# A nanobody against lipoate--protein ligase

The target was lipoate--protein ligase from Bacteria candidate phyla, possibly a single domain of it.

Target sequence: MQRAIYKVPDGKLIKILLEEEGGSISSIQITGDFFIYPEENIEQLEHALRGCTREEKALTERLEKFQHESPTEFFGLDIPSLVHTILLAQ

Starting nanobody, numbered sequentially along the chain: QVQLVESGGGLVQPGGSLRLSCVASGFTISDSIMNWFRQAPGKEREFVAGVGWIDGATYYADSVKGRFTVSRDDAKNTVYLQMNSLKPEDTGVYYCKRYHQETRETLWGQGTQVTVSS

Co-folded model of the target and the binder:
């Protein structure tokens, strides 16, 4: 279980718990004092990250694809800050 | 039993103020995101305001920014919505919502009616 906590500049706290198998995310939980709407989209977002390698470009592309397919409003974080937090996990 | 109970709704003139309360029972709100939503007749429920639990950050729909203030008092297990400069378009049933991030569980209150009319 790898962990990260990151305070987004001019944003909010992000907490991440993740597990990897074979260099790819096998599970991830994203919590914190940010808000997304619809809130339930967080579970779909977590699922969309499964199987992704922990590389900036790969994570960004996966999250942008998710956002296109399931439009979600982000408050207190954004895709770059979420990717940054995932890359910090250890 | 777990529940959220809203109160403080009523009839108010345009430009007036109301303060809504949401009291939680059967659990503590200290680990939960707490939100206010509203629903006008014939419309879908829409987000109004929210308050997080780690550092207490607040978020507002654009339509209420500068007029509404959400807050929490974890010691009283209560969330508040201070509504100022009320407009007829603020009319609706206001719902308190709990979202528990660790379990991904949602709980809704029963709602309180707010009517803004001259």
């Amino acid at each position: 279980m790898q962990r990260a906590i990151y305070k987004v500049p001019d944003g909010k706290l992000i907490k991440i718990l993740l597990e990897e198998e074979g260099g790819s995310i096998s599970s991830i939980q994203i919590t914190g004092d940010f808000f997304i709407y619809p809130e339930e989209n967080i579970e779909q977002l977590e699922h969309a990250l499964r199987g992704c390698t922990r590389e900036e470009k790969a994570l960004t592309e996966r999250l942008e694809k998710f956002q296109h397919e399931s439009p979600t409003e982000f408050f207190g974080l954004d895709i770059p800050s979420l990717v940054h937090t995932i890359l910090l996990a250890q | 039993q777990v529940q959220l109970v809203e109160s403080g709704g009523g009839l108010v003139q345009p430009g007036g103020s109301l303060r809504l309360s949401c009291v939680a029972s059967g659990f503590t709100i200290s680990d939960s995101i707490m939100n206010w939503f509203r629903q006008a007749p014939g419309k879908e429920r829409e987000f109004v305001a929210g308050v997080g639990w780690i550092d207490g950050a607040t978020y507002y729909a654009d339509s209420v920014k500068g007029r509404f203030t959400v807050s929490r008092d974890d010691a009283k297990n209560t969330v508040y919505l201070q509504m100022n400069s009320l407009k007829p378009e603020d009319t609706g049933v206001y719902y308190c919502k709990r979202y528990h991030q660790e379990t991904r569980e949602t709980l809704w209150g029963q709602g309180t009616q707010v009517t803004v009319s001259s």

Every structure and every effect on binding described here came from computational prediction, with no laboratory measurement behind it.

## The nanobody's CDR loops

We began with proline in place of Arg104, in the binder's CDR3. The starting design had no reliable position on the target, so the arginine had no contacts we could trust. In the proline variant, predicted recognition of the target was poorer. The pose remained uncertain, leaving no contacts to explain the drop.

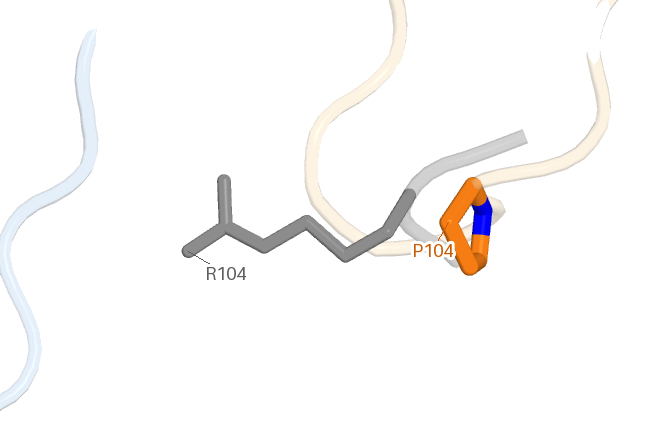
Proline in place of Arg104, with the old binder laid onto the new pose, the old side chain gray and the new one orange; target residues, blue in these close-ups, are too distant to be drawn. Here and below, any dashes link polar atoms that lie close in one sampled model; the discussion ignores those that don't recur across predictions.

Still on the starting design, the next mutant had aspartate in place of Gly52, a CDR2 residue with no known partners. This mutation was predicted to weaken binding. Again no dependable pose emerged. Aspartate adds bulk and charge where glycine has neither, but we could not tell which mattered.

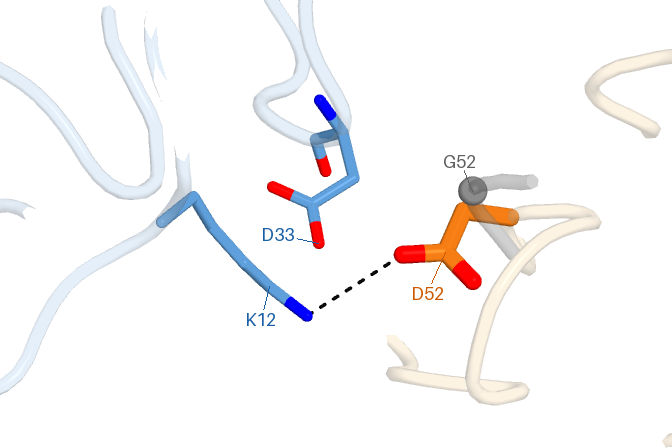
Aspartate in place of Gly52, with the target's Lys12 and Asp33.

Then came tyrosine in place of Asn35, in CDR1, whose contacts were likewise unknown. The computed change in binding was essentially nil. The large aromatic side chain did not settle the binder onto the target, and we kept the starting design.

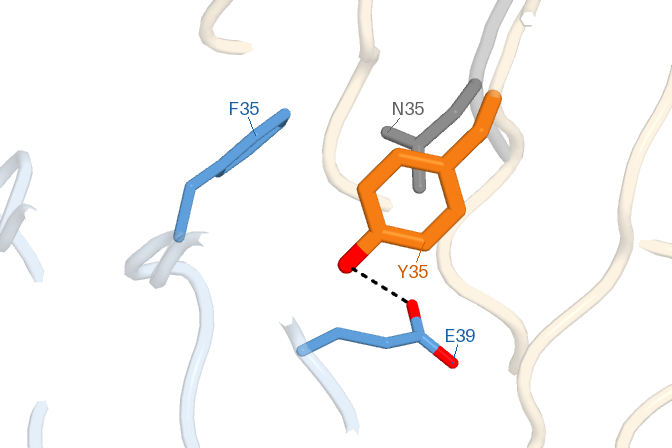
Tyrosine in place of Asn35, with the target's Phe35 and Glu39.

Back in CDR3, we tried asparagine in place of His100, another residue without an assignable partner. With asparagine, the binder appeared in the model to bind more tightly, and this became the best design so far. There was now a credible pose, yet Asn100 made no consistent contact with the target. Its effect may have been indirect, perhaps through the shape of the loop.

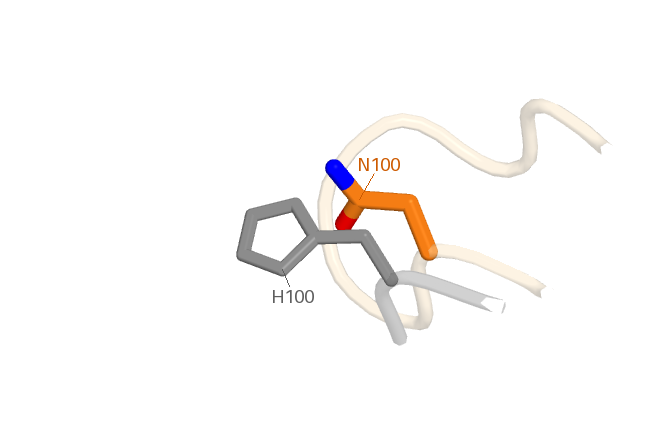
Asparagine in place of His100, with no target residue near enough to be drawn.

## Around the target's Asp33 loop and acidic helix

With Asn100 carried forward, we put histidine in place of Trp53. This CDR2 tryptophan had rested against the target's Gly32 and Asp33, where a strand runs into a loop. Predicted recognition was poorer in the histidine variant.

His53 made a backbone hydrogen bond to the target's Asp33, and the binder's Ile54 moved against Gly32. The binder's Phe47 gained the target's Phe75 but lost its Tyr37. Also gone were the salt bridge from the binder's Asp55 to the target's Lys12 and the packing of its Tyr99 on the target's Glu40. The smaller ring probably could not cover the same surface, allowing the interface to shift.

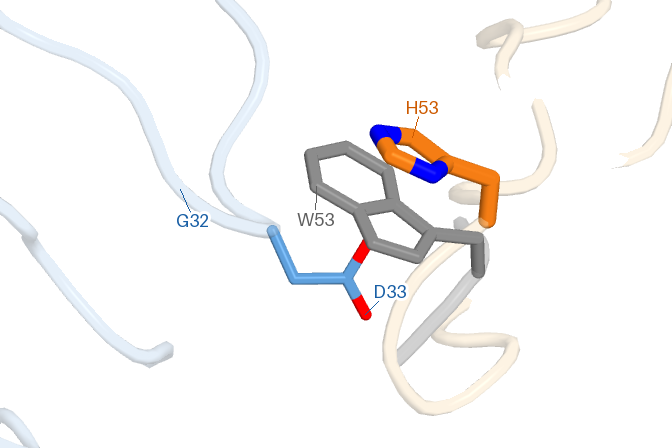
Histidine in place of Trp53, with the target's Gly32 and Asp33.

Next was tyrosine in place of the binder's Ile33, a CDR1 residue that lay against the target's Asp33 and Phe35. The mutation was predicted to leave binding about unchanged, so it was not kept. Tyrosine preserved that packing, reached the target's Phe34 and hydrogen-bonded to the backbone of Asp33. The binder's Tyr99 also gained a hydrogen bond to the target's Glu43. There seemed to be room for a ring, but extra contacts did not amount to a better design.

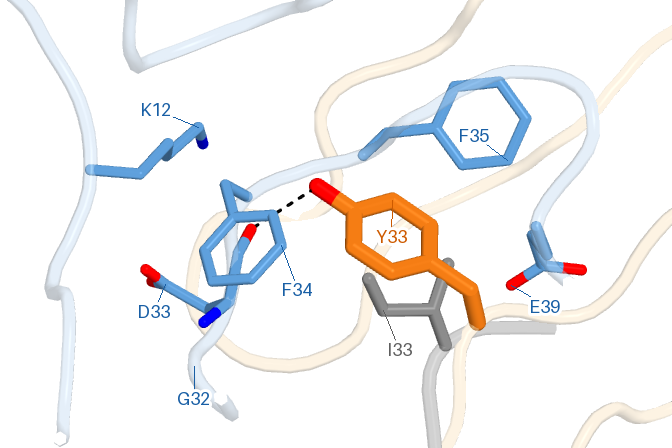
Tyrosine in place of the binder's Ile33, with the target's Lys12, Gly32, Asp33, Phe34, Phe35 and Glu39.

In CDR3, we tried leucine in place of Tyr99, which had packed against Glu39, Glu40 and Ile42 on the target's helix. The computed effect was a decrease in binding.

Leucine only grazed Glu39. The binder's Lys97 lost its salt bridge to Glu40 and leaned on Glu39 instead. In CDR2, Ile54 met the target's Gly32 and Gly56 made a backbone hydrogen bond to Asp33, but Trp53 left Asp33 and Asp55 lost its bridge to Lys12. Greasiness alone was apparently insufficient, and the reach and flat face of tyrosine may have steadied the whole interface.

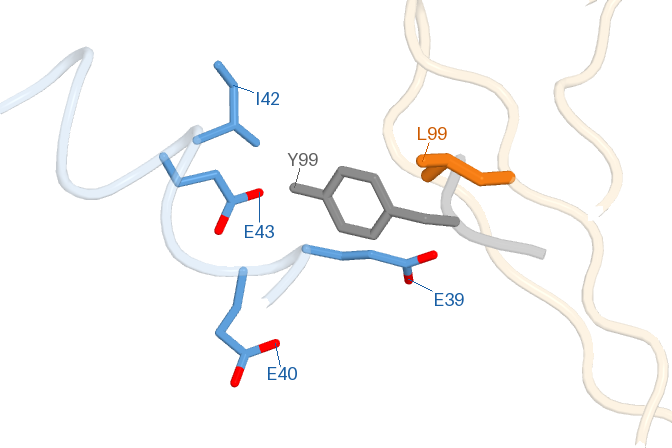
Leucine in place of Tyr99, with the target's Glu39, Glu40, Ile42 and Glu43.

The following mutant had valine in place of Gly52, which had no consistent target contact in the best design so far. With valine, the modelled binder appeared to bind far less tightly, and its pose became unreliable. Since aspartate had also fared badly here, CDR2 may need the small size or backbone freedom of glycine just ahead of Trp53.

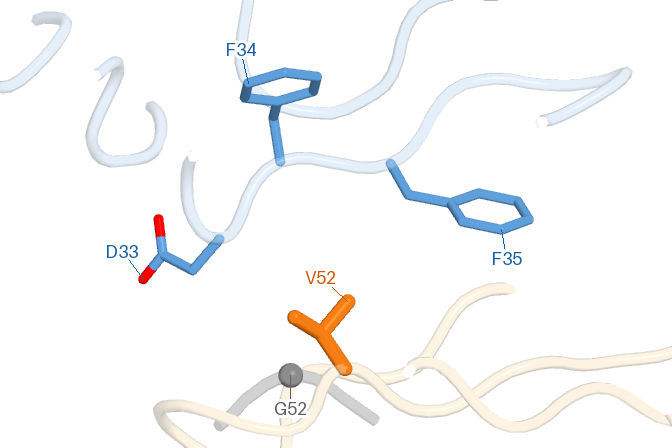
Valine in place of Gly52, with the target's Asp33, Phe34 and Phe35.

We returned to the helix with lysine in place of Tyr99, the ring lying across the target's Glu39, Glu40 and Ile42. In the lysine variant, predicted recognition was much poorer, and no trustworthy pose remained. A positive charge might seem a natural partner for glutamates, but a thin, flexible chain presumably could not replace the ring's packing surface.

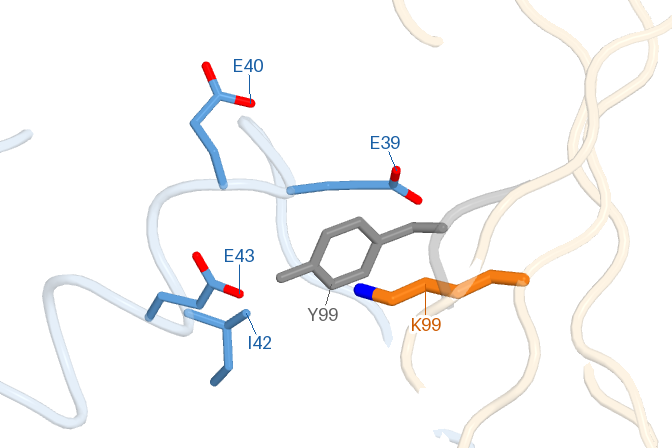
Lysine in place of Tyr99, with the target's Glu39, Glu40, Ile42 and Glu43.

Further along CDR3 came threonine in place of Gln101. The glutamine had packed against the target's Thr31 and hydrogen-bonded to the backbone of Gly32. This mutation was predicted to weaken binding greatly. The binder could no longer be placed with confidence. Threonine is also polar, but it is shorter and branches close to the backbone, so it probably could not reach that strand.

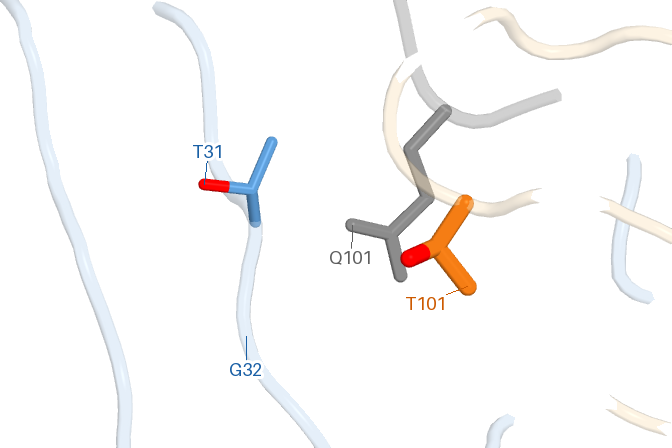
Threonine in place of Gln101, with the target's Thr31 and Gly32.

Histidine in place of Tyr99 put a different ring where tyrosine had covered the target's Glu39, Glu40 and Ile42. The computed change in binding was a decrease. His99 kept only Glu39. The binder's Tyr59 picked up the target's Phe34, but Trp53 came away from Gly32 and Asp33, and Thr106 lost its hydrogen bond to Glu40. The smaller ring was apparently unable to span the same patch.

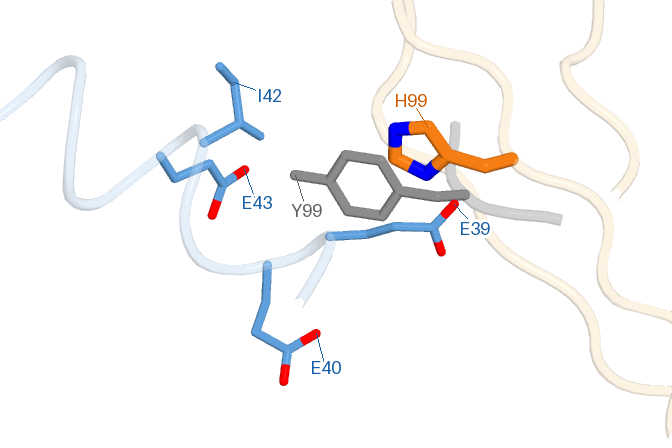
Histidine in place of Tyr99, with the target's Glu39, Glu40, Ile42 and Glu43.

In CDR2, we put leucine in place of Ile54, which had touched the target's Leu13 and Asp33. With leucine, the binder appeared to bind more tightly in the prediction, making it the best design so far. Leu54 packed only on Asp33, so the contacts did not explain the gain. Leucine branches farther from the backbone than isoleucine does, which may have suited the loop better.

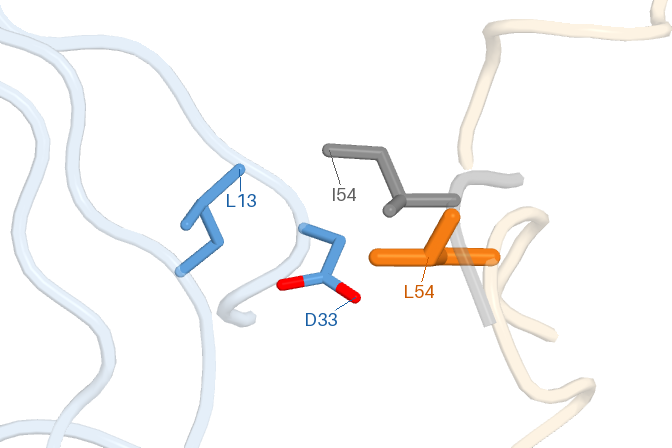
Leucine in place of Ile54, with the target's Leu13 and Asp33.

## CDR3 along the target's glutamates

Now carrying Asn100 and Leu54, we tried serine in place of Tyr99, whose ring still lay on the target's Glu39, Glu40 and Ile42. Predicted recognition was far poorer in the serine variant.

Ser99 hydrogen-bonded to Glu39, and the binder's Gln101 gained a hydrogen bond to the backbone of the target's Phe34. However, the binder's Lys97 and Thr106 both let go of Glu40, and Arg104 stopped packing on Glu43. A hydroxyl without the ring seemed unable to keep CDR3 seated along the helix.

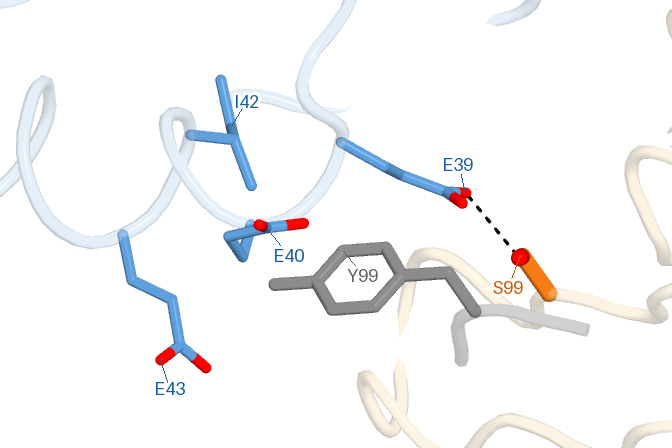
Serine in place of Tyr99, with the target's Glu39, Glu40, Ile42 and Glu43.

The next mutation was lysine in place of Thr106, the CDR3 residue that hydrogen-bonded to the target's Glu40. It was predicted to weaken binding sharply. Lysine formed no salt bridge and merely brushed Glu40, while the binder's Tyr99 lost its packing on Glu40 and Ile42. The long side chain may have fitted poorly where a short one sufficed, particularly as the binder's Lys97 already supplied a partner for that charge.

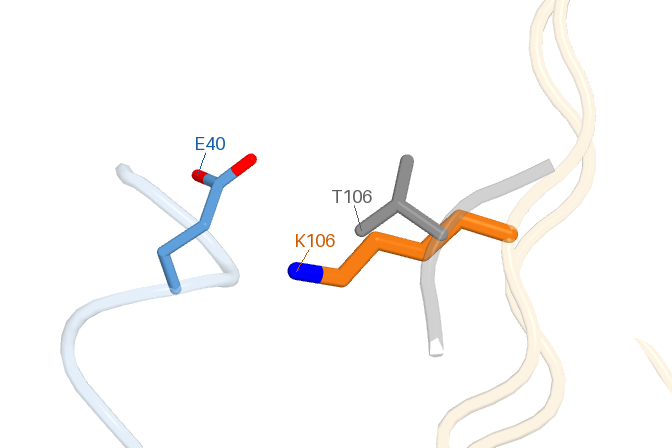
Lysine in place of Thr106, with the target's Glu40.

We then put histidine in place of Arg104. In this pose, the arginine hydrogen-bonded to the backbone of the target's Ile30, packed on Glu43 and formed a salt bridge with Glu46. The computed change in binding was a large increase, and the mutant became the best design so far.

His104 kept the packing on Glu43 and met Glu46 with a hydrogen bond, giving up the link to Ile30. The contacts alone did not account for such a gain. A compact polar ring may sit against the helix at less cost in flexibility than arginine, while offering a hydrogen bond that proline could not.

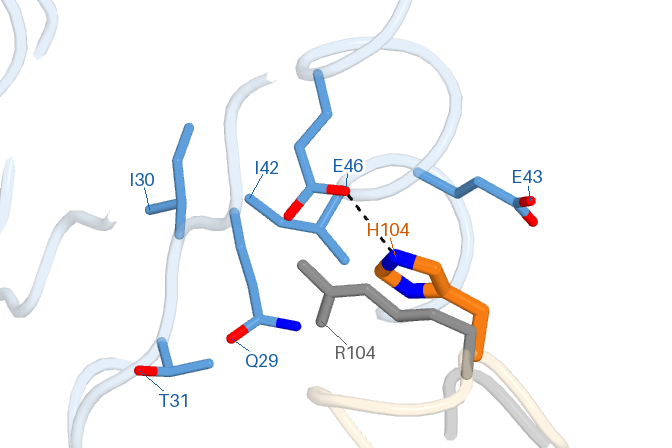
Histidine in place of Arg104, with the target's Gln29, Ile30, Thr31, Ile42, Glu43 and Glu46.

With His104 retained as well, we tried proline in place of Tyr99, again replacing the side chain that lay on the target's Glu39, Glu40 and Ile42. With proline, the modelled binder appeared to bind far less tightly. It adopted a different pose, with Pro99 against the target's Phe35. Losing the aromatic ring and constraining the backbone could both have contributed.

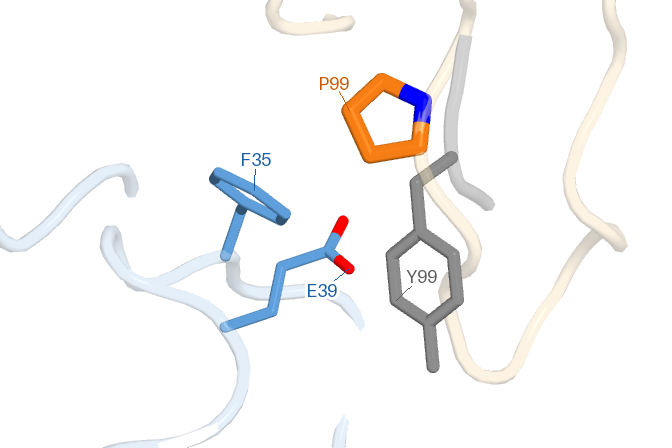
Proline in place of Tyr99, with the old binder laid onto the new pose and the target's Phe35 and Glu39 drawn.

Serine in place of Tyr99 came up again, removing the same helix-packing ring from a binder that now had His104. In this variant, predicted recognition was much poorer. This time there was no reliable pose at all, suggesting that His104 could not compensate for the missing tyrosine.

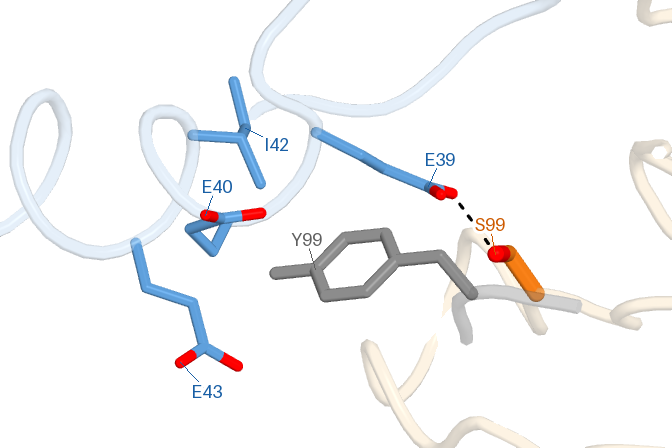
Serine in place of Tyr99 in the His104 binder, with the target's Glu39, Glu40, Ile42 and Glu43.

## The target's aromatic patch

In CDR2, we put glycine in place of Tyr59, which had packed against Phe35 and Phe75 on the target's strands. The mutation was predicted to weaken binding greatly. Glycine hardly reached either ring, and the binder's Asp55 lost its salt bridge to the target's Lys12. Removing the tyrosine probably uncovered a hydrophobic patch and loosened the neighboring loop.

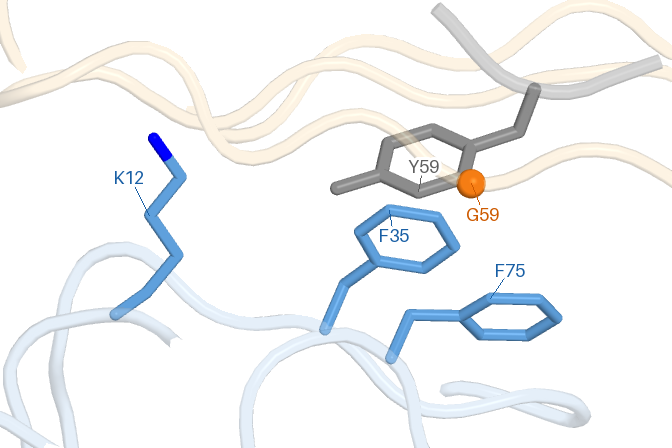
Glycine in place of Tyr59, with the target's Lys12, Phe35 and Phe75.

In CDR1, we tried alanine in place of the binder's Ile33, which in the best design so far rested on the target's Phe35. The computed change in binding was a decrease. Alanine lost that contact and only skimmed the target's Glu39. Since tyrosine had been tolerated here, the position seemed to need enough bulk to reach Phe35, with some freedom in shape.

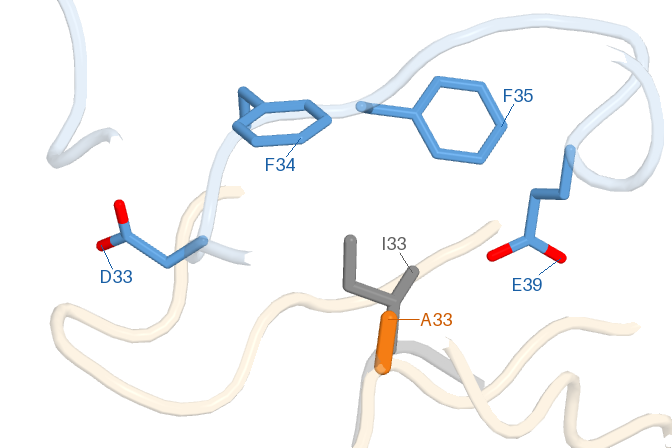
Alanine in place of the binder's Ile33, with the target's Asp33, Phe34, Phe35 and Glu39.

## The whole interface

The best design overall carried leucine in place of Ile54, asparagine in place of His100 and histidine in place of Arg104. It had a confidently modelled interface and was predicted to bind far better than the starting nanobody.

Final sequence: QVQLVESGGGLVQPGGSLRLSCVASGFTISDSIMNWFRQAPGKEREFVAGVGWLDGATYYADSVKGRFTVSRDDAKNTVYLQMNSLKPEDTGVYYCKRYNQETHETLWGQGTQVTVSS

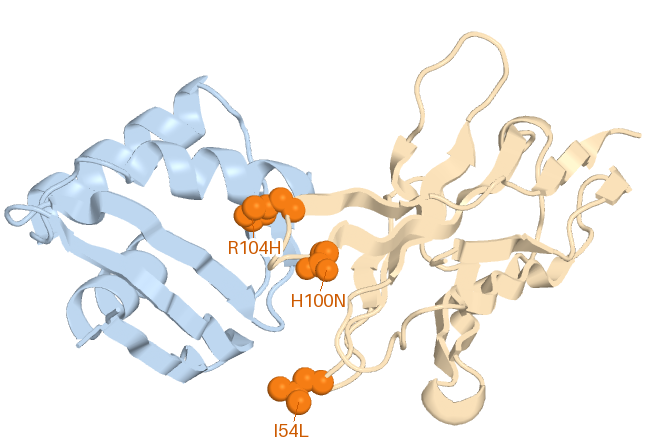
The final complex, with the target pale blue, the binder pale orange and the side chains that differ from the start as orange spheres.

So what did this target want? Along its acidic helix, the predictions favored a large aromatic side chain at binder position 99, lying across Glu39, Glu40 and Ile42. Leucine, histidine, lysine, serine and proline all fell short of tyrosine. Around it, they favored a short hydrogen-bonding residue at 106 for Glu40 and histidine at 104 for Glu43 and Glu46. The binder's Lys97 formed salt bridges to Glu39 and Glu40, though it was never varied.

On the target's strands and loop, the predictions favored hydrophobic cover: Tyr59 over Phe35 and Phe75, isoleucine or tyrosine at binder position 33 against Phe35, and Trp53 and Leu54 at the Asp33 loop. They also favored the long polar reach of Gln101 toward the backbone of the target's Gly32. The framework residues Phe37 and Phe47 packed on the target's Tyr37, and the binder's Asp55 paired with Lys12 despite lying near the like-charged Asp33. These too went untested.

The predictions also favored glycine at 52 and asparagine at 100, although neither showed a steady target contact. They argued against shrinking the packing side chains, against proline at 99 or 104, and against adding lysine simply because glutamates were nearby. On this surface, a side chain's fit appeared to count for more than its charge or the extra contacts it offered.